Minibinder mutations against a PP2C-family Ser/Thr phosphatase

The binder covers a surface made of the N-terminal strands, an adjoining loop and a C-terminal helix of a PP2C-family Ser/Thr phosphatase from Gammaproteobacteria. All structures and binding effects below are estimates from computation, which only experiments could confirm.

Target sequence: MIELLNCGLFSYGKDDFKENQDSILPPLKIGNGYIFAIADGVGSYKGAKLASQIAINNLSKMVLDHDIDIDSIFSTIKDEILKISDENPDLYHSATTLTFCYVNNDNVHIGHIGDTRIYVKNKNKLIQLSKDHTVHQSLLDEKIYTKKELKNIKGKNKLTTAISRIVELQYQKLCYPVSELIENNGLLNLYIMSDGAHHFWEKRPRFSIETLKNPIRFASSLQRRINKNTSIDDYSLIAVTFLPKSQLA

Starting binder, 70 residues: MEIEKREANQKFVESLLEKDDKGIKVSKEELEKAAEKEGLKAQIYKISDGKEFAVFTDKKGNIVFVIILK

Structure prediction before any mutation:
């Protein structure tokens, strides 16, 4: 039905001294579409990787008989994280972000908790679809501070929620008609970036048209940019191009 | 050192791509062996409808790159 044309992807730990706590689901066919995701394990505790793996494993095993149920996905993942921490007190602080996208011919469905981001391409720009669950974003939404004033506030990048035992589960659900997100050539280009990746994208949110057209070249160019400027965190990217059947040229 | 190894791994995987980035220059059977010579693991996953991923990982489990084969 919908066709996956191309994918560029990487996932690296910050350095060789600690484990990469990001987990990734490359595009996987499910139901009448594809699902893909990044989960960023939170903190320095030994349960961060386990939590992000639980999130990705739940999505990878999902069977979709009807429409996607984003609420059920998040509650199931949280229940499993709670179960693991019940069985082992050392895992009490296990937490993860999750940003996933399910795309079929009709809709782009997004479930999002945390500060990983999902973008769509529009011409030579990437438009962010998700909102960060951070102190910074909360202060912007409340209009307490301007963007310029927030540059000087410490701790602004701290998460306000995650999938965990400790904080309340508060996630974003989005649904866009495919027709709203496709470009004039009929292609749908989507990007998920962990914060270690979008940090560097946002410093100079431009590549050549030739690079933006090709998810593999996008991934290569962004990976090269991050490595050249020294990573600040685990860094992961999924870049995908789809061709919806209803907008075929 | 670490930066140089990550750059070398990236260059190796890029060298396997056809000029138009549609596929790889080596057979699937040769891919795993070529990756092992570079200290990488290559695994092929079927996605659907004849499409496959090659996923390249390093010794620490980092995903260096993913290539669609068809």
């Amino acid at each position: 039905m919908i066709e996956l044309l191309n994918c560029g992807l990487f996932s690296y730990g910050k350095d060789d001294f600690k484990e990469n706590q990001d987990s990734i689901l490359p595009p996987l066919k499910i139901g009448n579409g594809y699902i893909f995701a990044i989960a960023d394990g939170v903190g320095s505790y030994k349960g961060a990787k386990l939590a992000s793996q639980i999130a990705i494993n739940n999505l990878s095993k999902m069977v979709l008989d009807h429409d996607i149920d984003i609420d059920s996905i998040f509650s199931t993942i949280k229940d499993e994280i709670l179960k693991i921490s019940d069985e082992n007190p050392d895992l009490y602080h296990s937490a993860t972000t999750l940003t996933f996208c399910y795309v079929n011919n009709d809709n782009v469905h997004i479930g999002h908790i945390g500060d990983t981001r999902i973008y769509v391409k529009n011409k030579n720009k990437l438009i962010q679809l998700s909102k960060d669950h951070t102190v910074h974003q909360s202060l912007l939404d409340e209009k307490i501070y301007t963007k310029k004033e927030l540059k000087n506030i410490k701790g602004k990048n701290k998460l306000t929620t995650a999938i965990s035992r400790i904080v309340e589960l508060q996630y974003q659900k989005l649904c866009y008609p495919v027709s709203e997100l496709i470009e004039n050539n009929g292609l749908l280009n989507l990007y998920i970036m962990s914060d270690g990746a979008h940090h560097f994208w946002e410093k100079r949110p431009r590549f050549s048209i030739e690079t933006l057209k090709n998810p593999i070249r996008f991934a290569s160019s962004l990976q090269r940019r991050i490595n050249k400027n020294t990573s600040i965190d685990d860094y992961s990217l999924i870049a995908v191009t789809f061709l919806p059947k209803s907008q075929l040229a | 050192m670490e930066i140089e190894k990550r750059e070398a791994n990236q260059k190796f995987v890029e060298s396997l791509l056809e000029k138009d980035d549609k596929g790889i220059k080596v057979s699937k059977e040769e891919l795993e062996k070529a990756a092992e010579k570079e200290g990488l693991k290559a695994q092929i996953y079927k996605i659907s409808d004849g499409k496959e991923f090659a996923v390249f990982t390093d010794k620490k489990g980092n995903i260096v790159f993913v290539i669609i084969l068809k």

At the start, the binder's first helix runs from the target's acidic D15 and D16 to its helical S220 and R224. The binder's third strand pairs with the backbone of target S11 and lies over target L9. Each round mutates the parent sequence, meaning the best design up to that point.

Round 1. K60->N/V66->N is favored by the calculation and becomes the parent sequence. In a binder loop, K60 rests against target D16, whereas N60 hydrogen-bonds to it. On the third strand, V66 offers target L9 only a nonpolar surface, while N66 lies against G8 and L9 and hydrogen-bonds to the backbone of C7 and L9. An amide suits a strand with backbone groups available for bonding, although this round cannot divide the credit between the mutations. Contacts along the first helix also shift, with binder L17 reaching target R217.

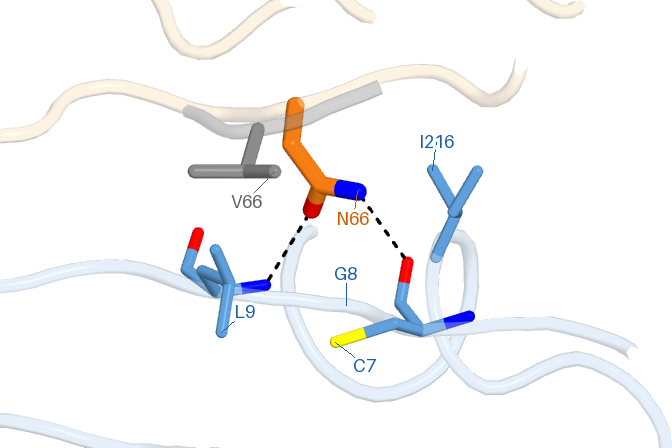
V66->N beside target C7, G8, L9 and I216, with the old side chain in gray, the new one in orange and target residues in blue. The close-ups each come from a single predicted structure, whose polar contacts are dashed; some don't hold up in repeat predictions, and the text doesn't count them.

Round 2. With L17->V, computed binding goes up, and the mutation is kept. Both side chains sit in the first helix against target I216 and R217, though valine lacks the backbone hydrogen bond to R217. Binder V13 now meets target S220, binder D20 meets I216, and binder Q10 bonds to the R224 backbone. The shorter side chain may let the two helices settle together more closely.

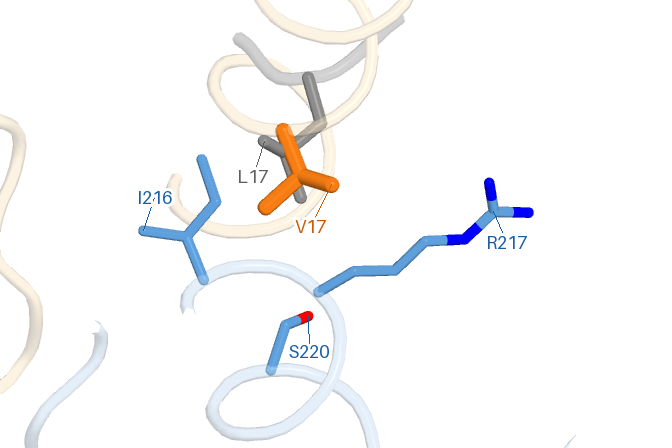
L17->V with target I216, R217 and S220.

Round 3. I68->L brings a predicted gain and joins the parent sequence. Near the end of the third strand, isoleucine lies against target L4 and N6, while leucine only grazes L5 and N6. The contacts do not explain the gain.

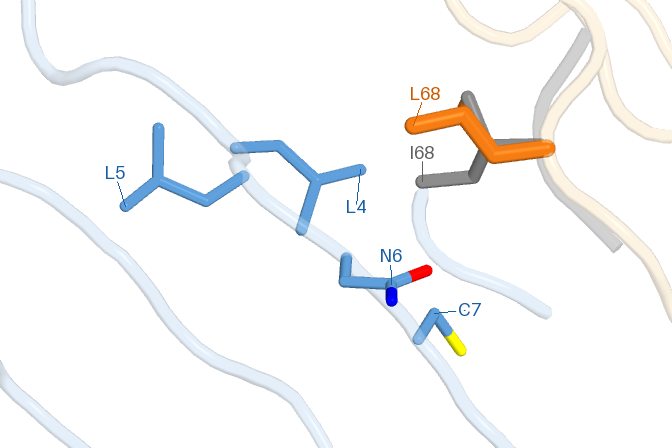
I68->L with target L4, L5, N6 and C7.

Round 4. N66->V causes a large predicted loss and is discarded. The calculation can no longer place the binder reliably. Valine cannot make the side-chain hydrogen bonds that N66 offers the backbone of target C7 and L9, so these probably anchor the third strand. This reversal isolates position 66 and shows that the present parent sequence depends on its asparagine, even though the starting design has valine there.

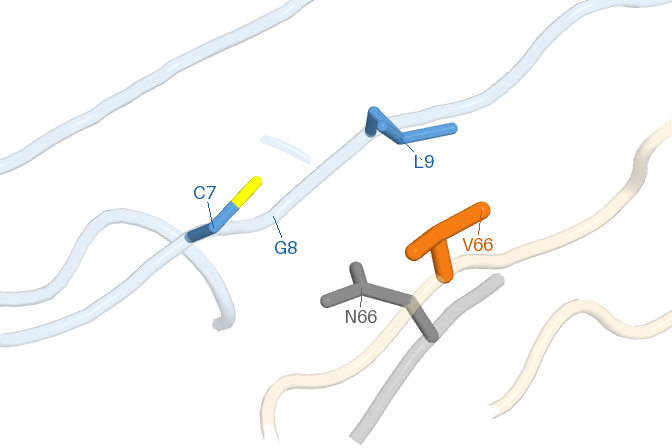
N66->V with target C7, G8 and L9.

Round 5. Computed binding goes up for F53->M/F65->T, and both mutations are carried forward. On the second strand, F53 covers target C7, P26 and P27, while M53 covers C7, L9 and P26. On the third, F65 leans on target I216, A219 and S220, whereas T65 only brushes L9. Binder D20 gains a hydrogen bond to target N6, and binder L68 settles against the same residue. Flexible methionine and small threonine may fit more easily than the rigid rings, but neither is tested alone.

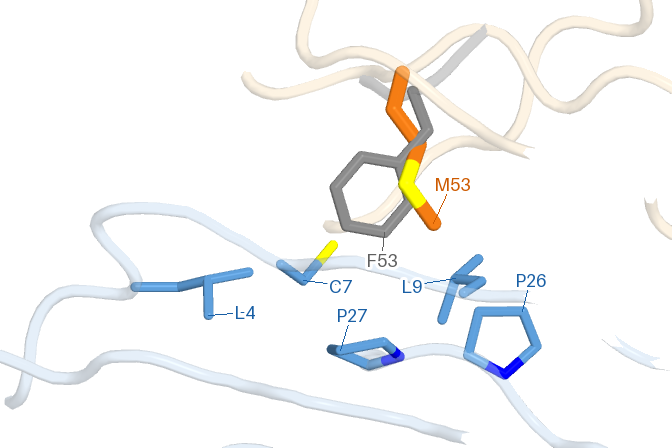
F53->M with target L4, C7, L9, P26 and P27.

Round 6. I47->V/S48->A leaves computed binding about level, so the parent sequence stays. Both positions are on the first strand. V47 loses contact with target L4 but retains Y34 and the backbone pairing with K29, and A48 lies against K29 as serine does. Neither the extra carbon of isoleucine nor the serine hydroxyl seems essential.

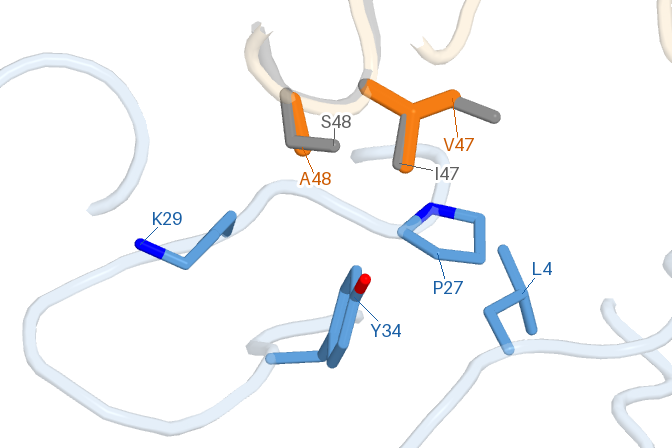
I47->V/S48->A with target L4, P27, K29 and Y34.

Round 7. R6->H/I47->V is disfavored by the calculation and is not kept. From the first helix, R6 lies against target Y12, forms a salt bridge with D16, and hydrogen-bonds to Y235 and the G13 backbone. Histidine, shorter and mostly uncharged, gives all this up for contact with target N227. Binder E2 also loses its hold on the D15 and D16 loop, and a new salt bridge from binder K5 to D16 does not make up the difference. V47 behaves as in round 6, so losing the arginine is the likelier cause.

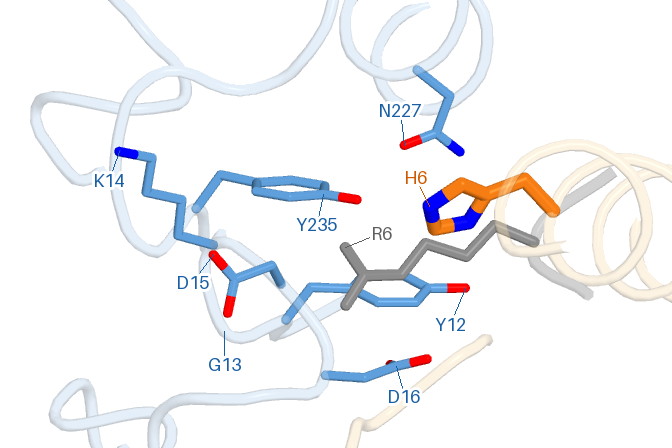
R6->H with target Y12, G13, D16, N227 and Y235.

Round 8. For I47->V/K70->R, the calculation shows no clear change, and the parent sequence stands. V47 again keeps target K29 and Y34 while losing L4. At the binder's C-terminus, lysine has no lasting contact with the target, and arginine reaches the L5 backbone. A hydrogen bond from a mobile chain end may be worth little.

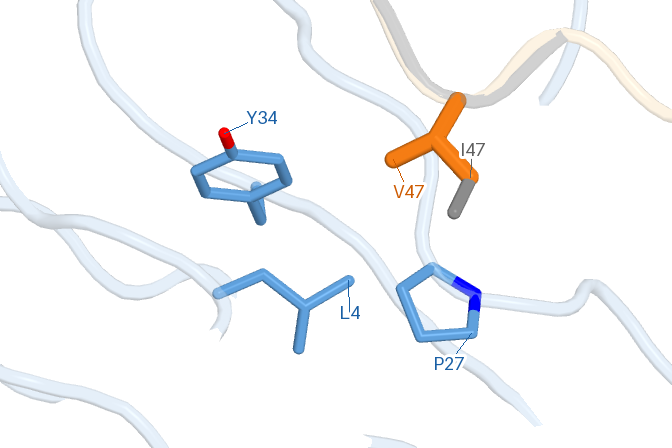
I47->V with target L4, P27 and Y34.

Round 9. Y45->H is neither favored nor disfavored by the calculation and is set aside. On the first strand, tyrosine rests on target P26 and hydrogen-bonds to its backbone. Histidine also rests on P26 but bonds to the P27 backbone. Either polar ring appears to serve, even though binder M53 loses target L9 and binder V64 loses target Y12.

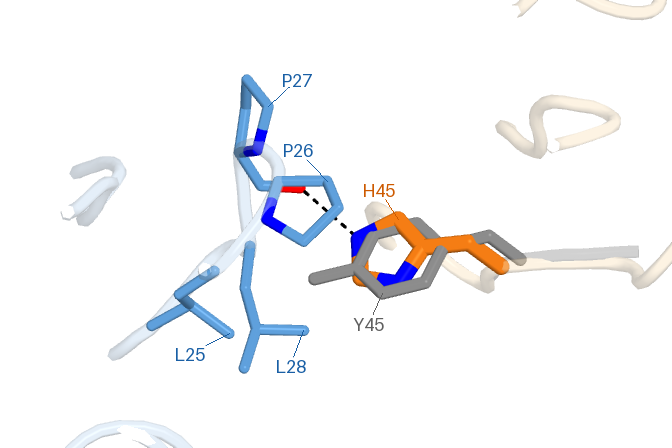
Y45->H with target L25, P26, P27 and L28.

Round 10. Computed binding holds steady with D21->E/I47->V, which is not adopted. In the first helix, D21 hydrogen-bonds to target N214 and forms a salt bridge with R217. The longer E21 preserves both and also lies along R217, while V47 again loses target L4. Keeping the carboxylate probably explains why so little changes.

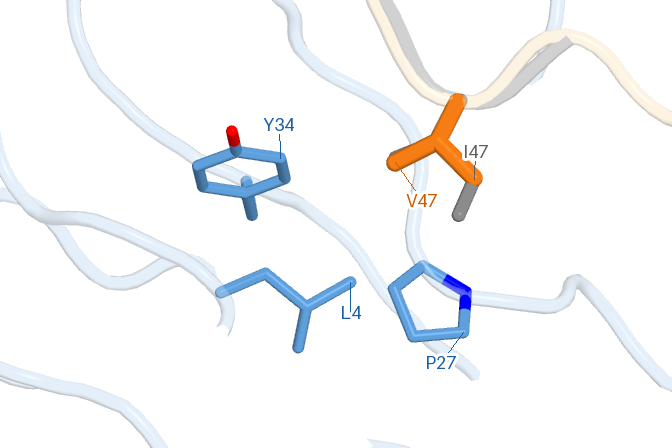
I47->V with target L4, P27 and Y34.

Round 11. A34->M gives no predicted gain or loss and is left out. The position is in the binder's second helix, where neither side chain has a persistent contact with the target, so the added bulk has nothing obvious to engage.

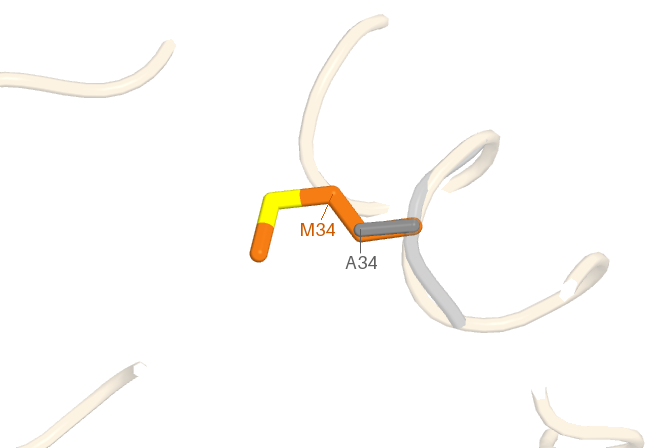
A34->M, with no target residue near enough to be drawn.

Round 12. After V13->A, computed binding is about the same, and the parent sequence keeps valine. V13 sits against target S220 from the first helix, and alanine hardly reaches it. Binder Q10 trades its hydrogen bonds with S220 for one with N227, while binder R6 adds bonds to target K14 and N227. This rearrangement may offset the lost contact.

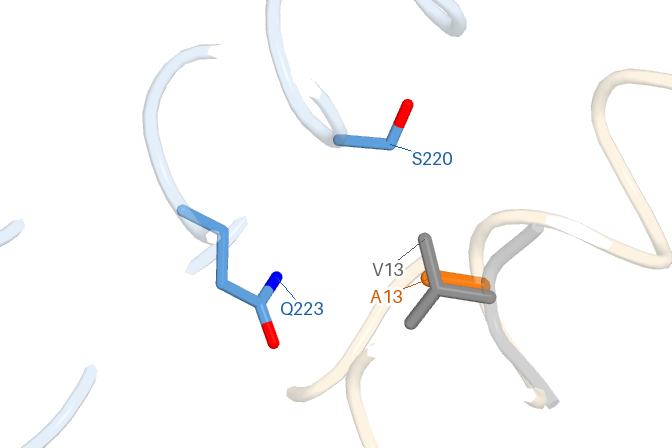
V13->A with target S220 and Q223.

Round 13. R6->I/N66->I is strongly disfavored by the calculation and is dropped. No dependable bound arrangement emerges, so there are no new contacts to interpret. Isoleucine can reproduce neither the bonds from R6 to target G13, D16 and Y235 nor those from N66 to the C7 and L9 backbone. Rounds 4 and 7 suggest that both substitutions hurt, but their shares are unknown.

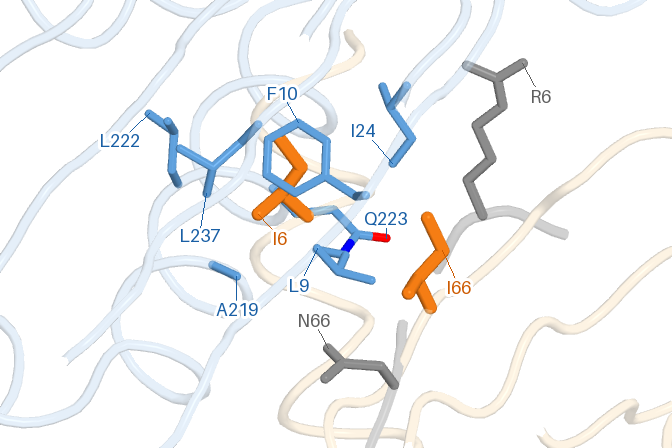
R6->I/N66->I laid onto the pose of the parent sequence, with target L9, F10, I24, A219, L222, Q223 and L237.

Round 14. I47->V alone makes no appreciable difference to computed binding and is not retained. Valine preserves the backbone pairing with target K29 and the contact with Y34, so reaching L4 appears dispensable. This strengthens the case that R6->H is behind the predicted loss in round 7.

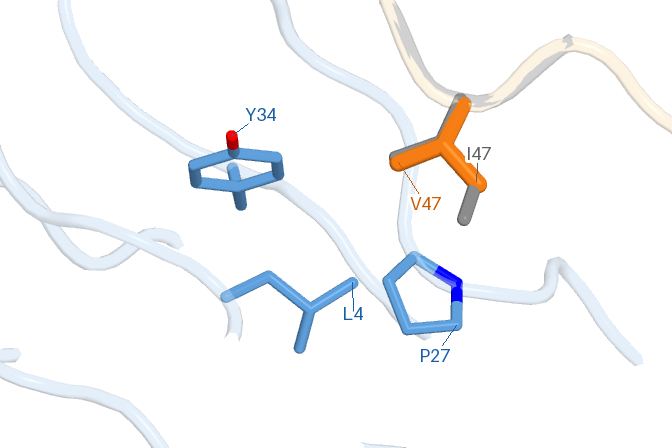
I47->V with target L4, P27 and Y34.

Round 15. The calculation is indifferent to L16->M, and the parent sequence is unchanged. This first-helix leucine makes no sustained contact with the target, and methionine just skims target I216, probably too lightly to matter.

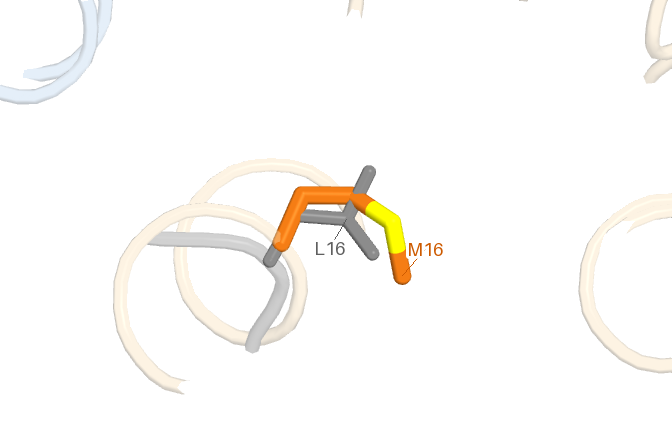
L16->M, with no target residue within drawing range.

Round 16. With D21->E on its own, computed binding stays level, so aspartate remains. As in round 10, glutamate keeps the hydrogen bond to target N214 and the salt bridge with R217. The site accepts either length of acid, and the extra contact along R217 brings no evident benefit.

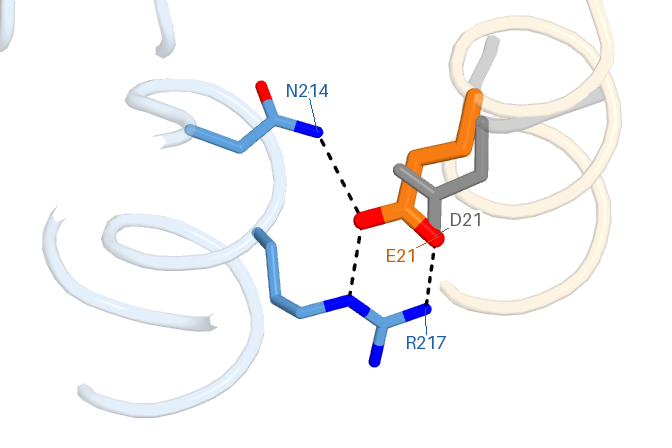
D21->E with target N214 and R217.

Round 17. Computed binding goes down sharply with R6->E/L68->Y, and the pair is discarded. E6 loses the arginine's contacts with target Y12, G13, D16 and Y235 and touches N227 instead, while binder E2 again comes away from the acidic loop. Y68 exchanges leucine's contact with target N6 for a hydrogen bond to the L4 backbone. Putting a negative charge where arginine pairs with D16 is a plausible cause, but the bulky tyrosine may contribute too.

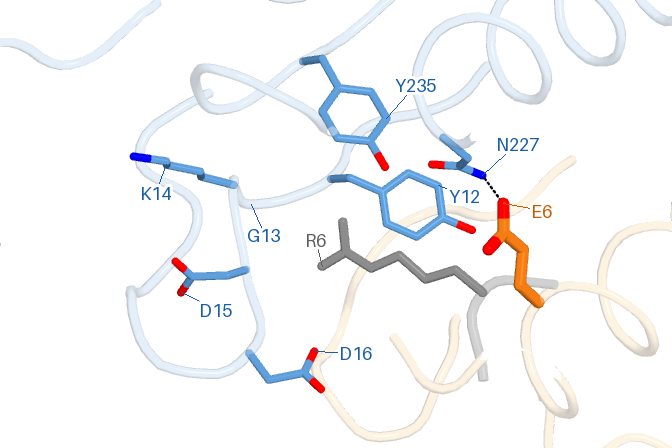
R6->E with target Y12, G13, D15, D16, N227 and Y235.

Round 18. E14->K yields no clear predicted change and is not taken forward. In the first helix, the salt bridge from E14 to target R224 gives way to two neighboring positive charges, and binder E2 loses contacts with target D15 and D16. The contacts do not account for this tolerance, though a flexible lysine may simply turn its charge toward water.

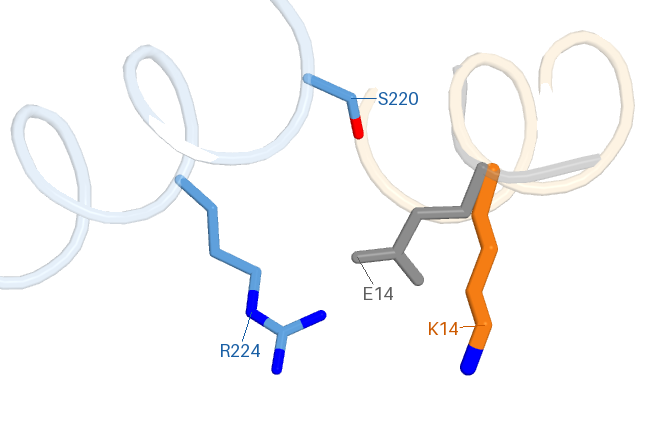
E14->K with target S220 and R224.

The best design overall is the parent sequence from round 5, carrying L17->V/F53->M/K60->N/F65->T/V66->N/I68->L. It shows a large predicted gain over the start, and its interface is modelled with confidence.

Final binder: MEIEKREANQKFVESLVEKDDKGIKVSKEELEKAAEKEGLKAQIYKISDGKEMAVFTDKNGNIVTNILLK

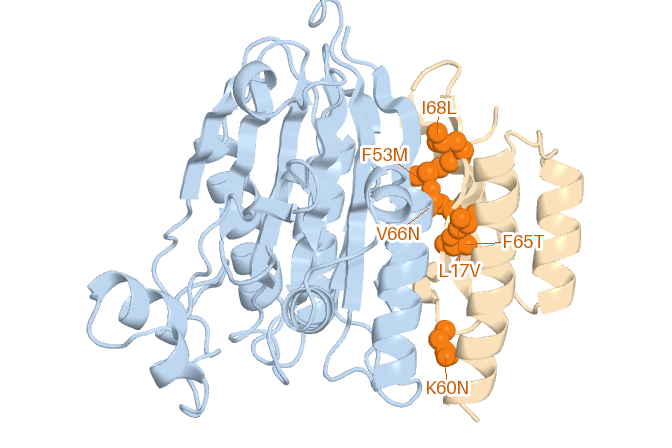
The whole final complex, with the target in pale blue, the binder in pale orange and side chains that differ from the start as orange spheres.

Against this target, the predictions most clearly favor two polar anchors on the binder. One is asparagine at 66, bonding to the backbone of target C7 and L9. The other is arginine at 6, whose length and charge suit target Y12, G13, D16 and Y235. Nonpolar branched residues at 66 are best avoided, and every variant lacking R6 shows a predicted loss, although each also carries a second mutation.

Around these anchors, the calculation favors valine over leucine at binder position 17, facing target I216 and R217, and leucine over isoleucine at 68, beside target N6. M53 with T65 is favored over the two phenylalanines, while N60 is supported only together with N66. Binder N62, I63 and V64 line target F10 through G13 in the model, but no round tests them.

The remaining tested sites are more permissive. Binder position 21 takes either acid opposite target R217, 45 takes tyrosine or histidine over target P26, and 47 takes isoleucine or valine beside target Y34. The substitutions tried at 13, 14, 16, 34, 48 and 70 bring no clear predicted benefit, so the predictions favor preserving the two anchors over adding contacts at the margins.